# Reading a Nanobody Interface with TnpV

How does a binder grip a surface that is both oily and charged? This site on the TnpV protein sets helical leucines and phenylalanines beside lysines and acidic residues. Covering nonpolar groups is generally favorable, but stripping water from a charge is costly unless a polar partner takes its place.

Every structure and binding effect described here comes from computation, not measurement.

The target sequence: MNEITYKRNGDYLIPNIQLTEQKDKKKQIPLGKYGRMRKQYLQEHRKPLFHSLLLAEKLFLHLLEIDKTANRRMEQIMKDLKKAQTQTPPDKMKQQMEWVGYMNNLKAQAEEIILAELIYS

The starting nanobody: QVQLVESGGGSVQAGGSLRLSCAASGRTDSIYNYAWFRQAPGKERENVAVIFLEYDLTYYAESVKGRFTISRDNAKNTVYLQMNSLKPEDTAVYYCAAIDEDYYGFTSPEVYDYWGQGTQVTVSS

Here is the predicted structure of the unmutated complex.
């Protein structure tokens, strides 16, 4: 399967992954950074919600959706932050150190937005 | 390497009680969930109860809520299923199961790696 499709599970869409058709019947798609951060936040600061999602077997789906949404938002926010720049970005080929610093700064700004919108809510 | 051995099954009249035990041995320090499943003749194996060790939580199938209690004795590495107000439809082979990772689909038998051999529970009218 070259592309992930999705199916409905209650109020959420979940990846229509052939995991149950693979011989690793219990293996799940690994959570990315933001899914893991969301899990930790729910466990520490939203215990009733965490327990409700876990016991309804919707926790994994929620965490996957957070991962997917956060990564999509990162791309969009980075695009918007670049448009809002008033200075010419460093040249990636000629100013590599400055380029890395420029990109890291934009990524840190985008991450703060993602954390507030999706992870720490 | 985890070994699970069930005990405590038997015959009882409807309305009675039984307590099943599941003794765990081996690398039990890595176990994330213990669960009880049951299988009646001609039916699929179904989840009865789960205990989540990390989250201090329990889960029960709707058919047993209020009647069954899953618990654990850490000192003995033993998981219990207290079954009260038993009904003929509770008649089945009961299995203890365990998994050593945080897996969120906990009612499906296929996600559990470790299984006991089962203990028969028979509830007569």
């Amino acid at each position: 399967m070259n592309e992930i499709t999705y199916k409905r599970n209650g109020d959420y869409l979940i990846p229509n992954i052939q995991l149950t058709e693979q011989k690793d019947k219990k293996k799940q798609i690994p959570l990315g950074k933001y899914g893991r951060m969301r899990k930790q936040y729910l466990q520490e600061h939203r215990k009733p919600l965490f327990h409700s999602l876990l016991l309804a077997e919707k926790l994994f789906l929620h965490l996957l959706e957070i991962d997917k949404t956060a990564n999509r938002r990162m791309e969009q926010i980075m695009k918007d932050l670049k448009k809002a720049q008033t200075q010419t970005p460093p040249d990636k080929m000629k100013q590599q150190m400055e380029w890395v610093g420029y990109m890291n700064n934009l990524k840190a700004q985008a991450e703060e937005i993602i954390l507030a919108e999706l992870i720490y809510s | 390497q985890v070994q699970l051995v069930e005990s405590g099954g038997g015959s009882v009249q409807a309305g009675g009680s039984l307590r099943l035990s599941c003794a765990a041995s081996g690398r039990t320090d890595s176990i994330y969930n213990y669960a009880w499943f049951r299988q009646a003749p001609g039916k699929e194996r179904e989840n009865v109860a789960v205990i989540f060790l990390e989250y201090d939580l329990t889960y029960y199938a709707e058919s047993v809520k209020g009647r069954f209690t899953i618990s654990r004795d850490n000192a003995k590495n033993t998981v219990y299923l207290q079954m009260n107000s038993l009904k003929p439809e509770d008649t089945a082979v009961y299995y203890c199961a365990a998994i050593d990772e945080d897996y969120y689909g906990f009612t499906s038998p296929e996600v559990y790696d470790y299984w006991g051999q089962g203990t028969q529970v028979t509830v007569s009218s």

Numbering runs sequentially along each chain, not by an antibody scheme. All mutations are in the binder, which meets the target through its CDR2 and CDR3 loops. Each trial starts from the working design, the best so far.

## Tyr55→Asp

How does Tyr55→Asp fare against the starting design? It is predicted to fare worse. In CDR2, the tyrosine rests on target Phe50 and Leu54. Aspartate instead forms a salt bridge with target Lys47 and a hydrogen bond to His51. These polar gains apparently do not repay the lost nonpolar contact, so tyrosine stays.

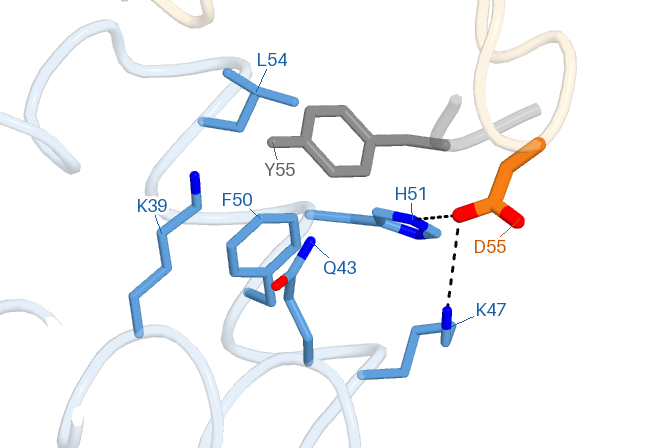
Tyr55→Asp, with the old side chain gray, the new one orange, and target residues including Lys47, Phe50, His51 and Leu54 blue. Dashes in these pictures mark polar contacts in a single prediction; the text counts only contacts that most of the models share.

## Tyr104→Pro

Does Tyr104→Pro make a better, worse or equivalent binder? A worse one, by prediction. This CDR3 tyrosine hydrogen-bonds to target Lys39 and lies against Lys39, Leu59 and Phe60. The proline variant cannot be placed reliably, but losing the ring and hydroxyl while constraining the backbone is a plausible cause.

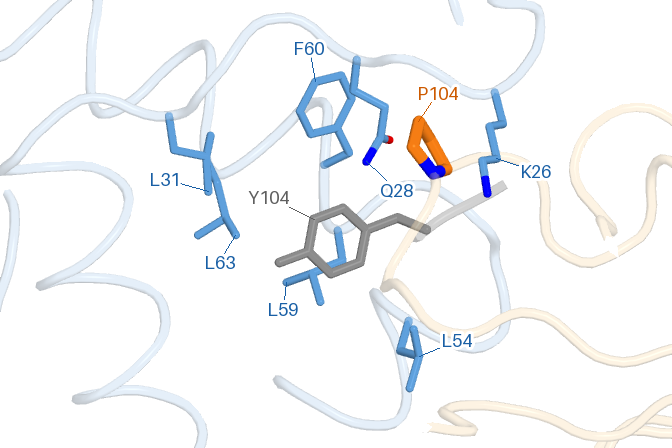
Tyr104→Pro, overlaid on the earlier pose, near target Leu59, Phe60 and Leu63.

## Gly105→Phe

Would you keep Gly105→Phe or drop it? Keep it; predicted binding improves. Glycine in CDR3 only grazes target Glu57, whereas phenylalanine reaches target Lys25 and Phe60, and binder Tyr104 gains contact with target Gln28. The ring probably fills space that glycine leaves empty.

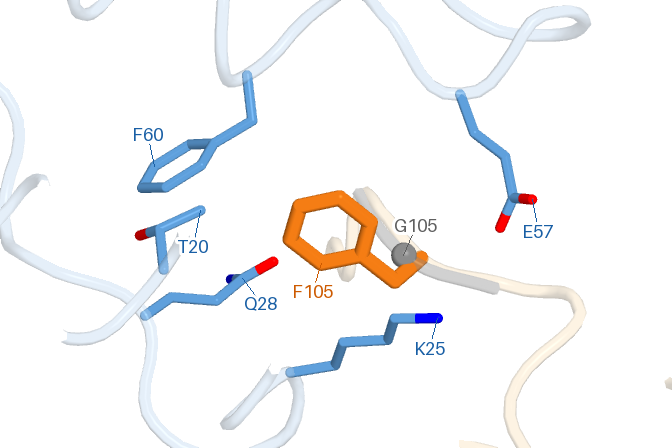
Gly105→Phe beside target Lys25, Gln28, Glu57 and Phe60.

## Tyr103→Val

How does Tyr103→Val change affinity? It is expected to raise it, and valine joins the working design. The CDR3 tyrosine leans on target Lys26 and Gln28, while valine merely brushes target Leu54. The contacts do not explain this gain.

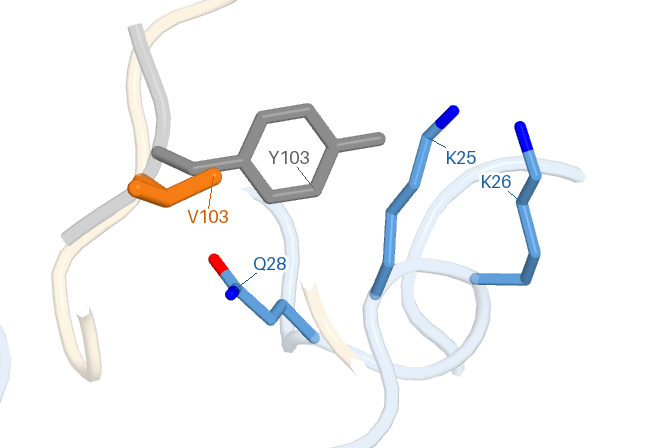
Tyr103→Val near target Lys25, Lys26 and Gln28.

## Thr58→Val

How does Thr58→Val compare with the working design? The two are predicted to fare about equally. Either side chain at this CDR2 position hardly reaches target Leu55, so trading a hydroxyl for a methyl seems to matter little. Threonine stays.

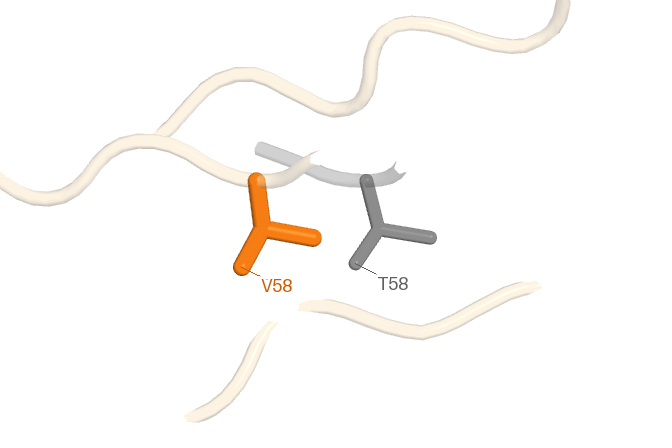
Thr58→Val, with no target residue near enough to draw.

## Tyr104→Leu

Is Tyr104→Leu better, worse or equivalent? The computed answer is worse. Tyrosine now touches target Lys39, Leu59, Phe60 and Leu63, still hydrogen-bonding to Lys39. Leucine meets only target Phe60 and Leu61. Its neighbors suffer too: binder Phe105 loses target Phe60, and binder Phe106 loses target Leu54. Being nonpolar appears insufficient here.

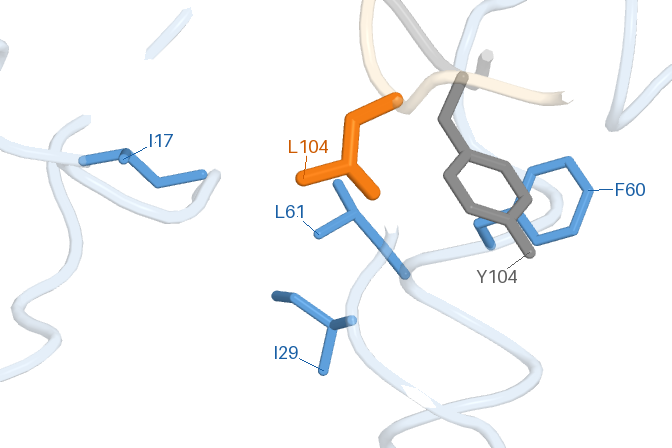
Tyr104→Leu, with the old binder overlaid on the new pose, near target Phe60 and Leu61.

## Leu57→Tyr

Should we keep Leu57→Tyr? Drop it; modelled binding suffers. The CDR2 leucine sits against target His51 and Leu55. Tyrosine retains His51 but exchanges Leu55 for Leu54, which suggests that the smaller, branched side chain fits this stretch of helix better.

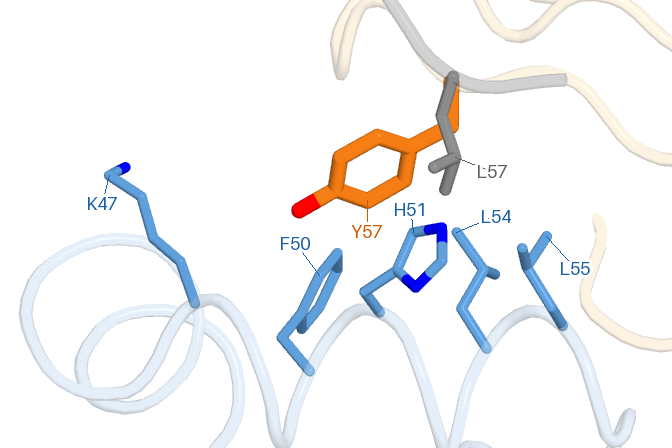
Leu57→Tyr beside target His51, Leu54 and Leu55.

## Tyr104→Arg

What does Tyr104→Arg do to affinity? It is predicted to lower it greatly. Like leucine, arginine contacts target Phe60 and Leu61, loses the hydrogen bond to Lys39, and costs binder Phe105 and Phe106 the same contacts. A positive charge near target lysines may explain the extra penalty.

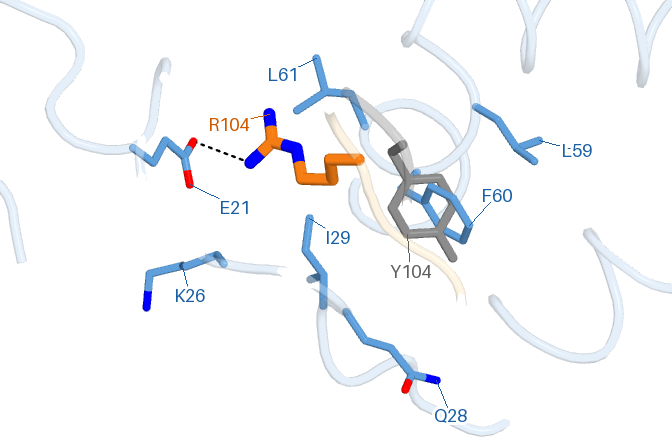
Tyr104→Arg near target Lys26, Leu59, Phe60 and Leu61.

## Thr107→Tyr

How does the Thr107→Tyr variant fare? Far worse than the working design, the prediction says. This CDR3 threonine nestles against target Glu57, hydrogen-bonding through both backbone and side chain. Tyrosine yields no dependable bound structure; presumably its long ring cannot reproduce that close arrangement, even though it too carries a hydroxyl.

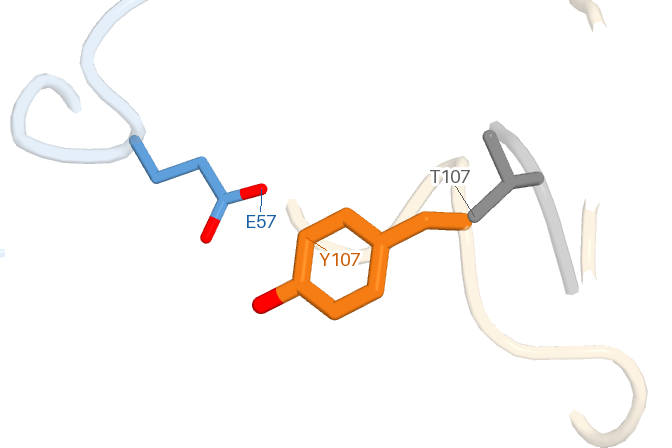
Thr107→Tyr beside target Glu57.

## Tyr55→Leu

Is Tyr55→Leu a gain, a loss or a draw? A predicted draw, so tyrosine stays. In the working design it hydrogen-bonds to target Gln43 and contacts Gln43, Phe50 and Leu54; leucine keeps only Phe50. Since aspartate loses Phe50 and fares worse, nonpolar contact there may be what counts.

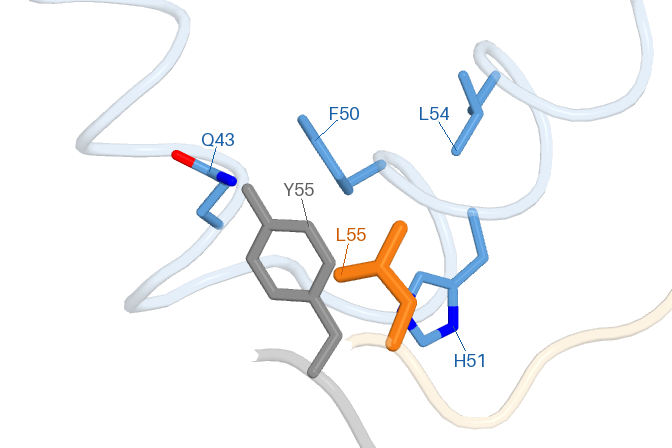
Tyr55→Leu near target Gln43, Phe50 and Leu54.

## Ser108→Gly

Would you carry Ser108→Gly forward? No; predicted binding suffers badly. This CDR3 serine has no persistent target contact, and the variant's placement is uncertain, so contacts offer no explanation. Glycine's flexibility might unsettle the loop next to binder Thr107.

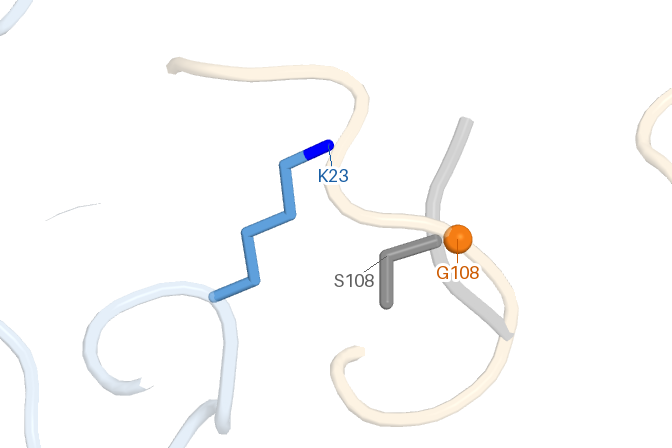
Ser108→Gly, overlaid on the earlier pose, near target Lys23.

## Asp113→Ile

Does Asp113→Ile move affinity? It is expected to leave it about unchanged. The CDR3 aspartate scarcely meets target Lys26, while isoleucine contacts target Gln22 and Lys25. The binder also shifts, bringing its Phe105 against target Ile14. These new contacts bring no evident advantage, and aspartate stays.

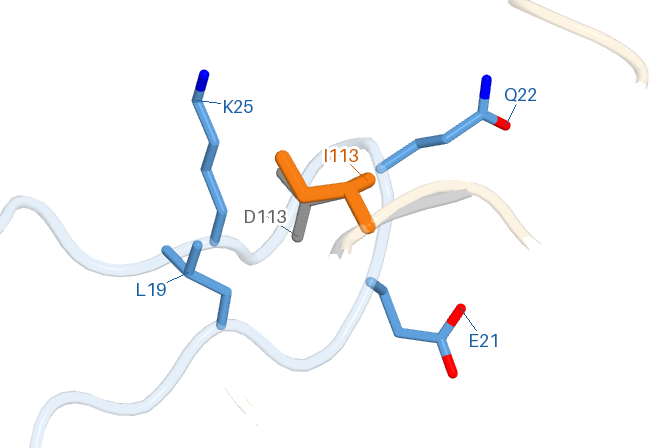
Asp113→Ile, with the old binder overlaid on the new pose, near target Gln22 and Lys25.

## Glu110→Lys

How does Glu110→Lys measure up to the working design? It is predicted to fare better, and is carried forward. The CDR3 glutamate has no lasting target contact. Lysine lies against target Asp24, and its backbone hydrogen-bonds to that of target Lys25. Binder Glu101 also gains contact with target Lys25, and binder Phe105 with target Gln22 and Glu57. Reversing the charge may let the loop approach the acidic Asp24.

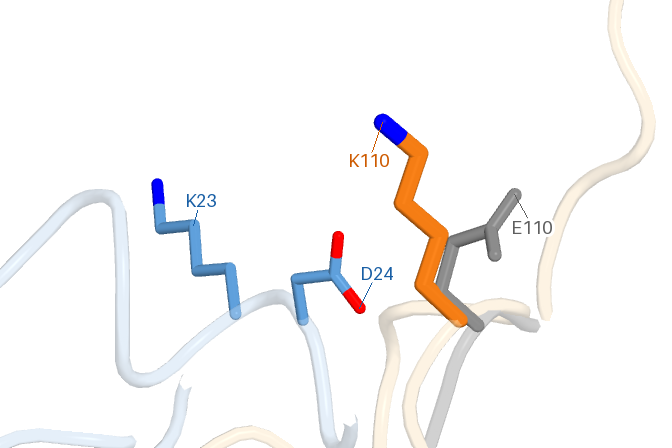
Glu110→Lys beside target Lys23 and Asp24.

## Ile99→Val

Better, worse or equivalent: which is Ile99→Val? Equivalent, as computed. Both branched side chains touch target Lys25 from CDR3, so isoleucine's extra carbon seems dispensable. The working design is unchanged.

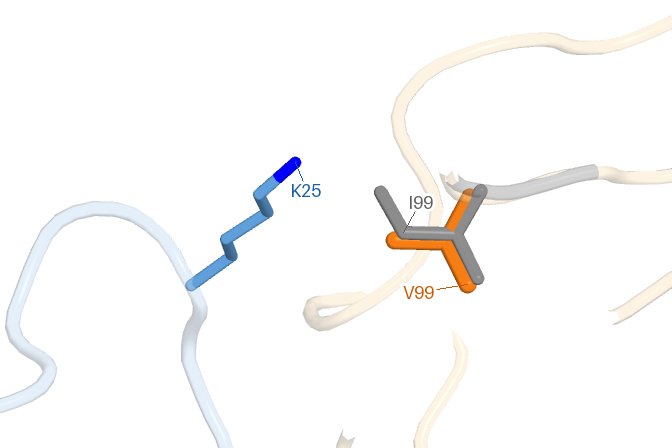
Ile99→Val beside target Lys25.

## Val111→Ser

Do we keep Val111→Ser or drop it? Either would do; predicted binding hardly shifts. The CDR3 valine rests on target Lys23, while serine only skims Lys23 and Lys25. Binder Glu101 and Phe105 lose packing against target Lys25 and Glu57 respectively, and binder Lys110 loses its backbone hydrogen bond. Those contacts may therefore not be what makes Lys110 helpful. Valine stays.

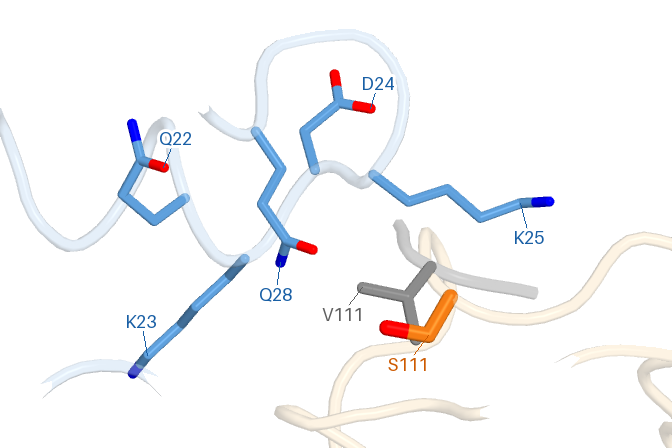
Val111→Ser near target Lys23, Asp24 and Lys25.

## Gly105→Phe + Tyr103→Val + Glu110→Lys

The best design overall combines these mutations. It is predicted to bind far better than the start, with moderate confidence in the modelled interface.

Its sequence: QVQLVESGGGSVQAGGSLRLSCAASGRTDSIYNYAWFRQAPGKERENVAVIFLEYDLTYYAESVKGRFTISRDNAKNTVYLQMNSLKPEDTAVYYCAAIDEDVYFFTSPKVYDYWGQGTQVTVSS

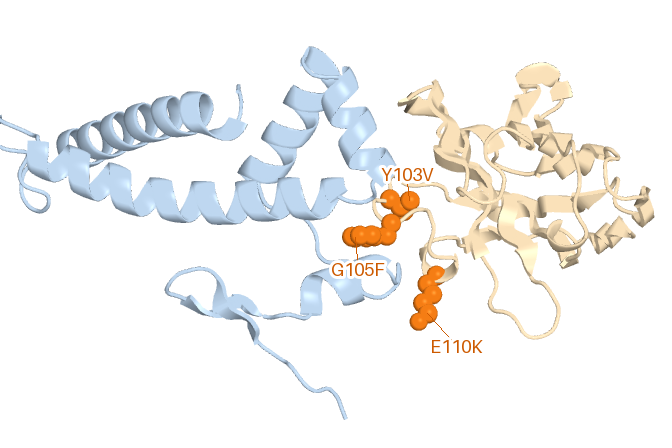
The final complex, with the target pale blue, the binder pale orange, and binder side chains Val103, Phe105 and Lys110 as orange spheres.

## What does TnpV want from a binder?

In CDR2, the predictions favor nonpolar cover for target Phe50, His51, Leu54 and Leu55: tyrosine or leucine at binder position 55, and leucine at 57. Binder Phe52 and Tyr59 share this surface with CDR3's Phe106, though none is tested by mutation.

In CDR3, they favor Tyr104, with its hydroxyl at target Lys39 and its ring on Leu59, Phe60 and Leu63; a phenylalanine at 105 reaching target Phe60; and a compact threonine at 107 bonding to target Glu57. They also favor valine over tyrosine at 103, lysine at 110 near target Asp24, and serine at 108, which in the final model hydrogen-bonds to the backbone of target Lys23.

Binder positions 58, 99, 111 and 113 tolerate the substitutions tried. The predictions argue against aspartate at 55, tyrosine at 57, and proline or leucine at 104, and most strongly against arginine at 104, tyrosine at 107 and glycine at 108.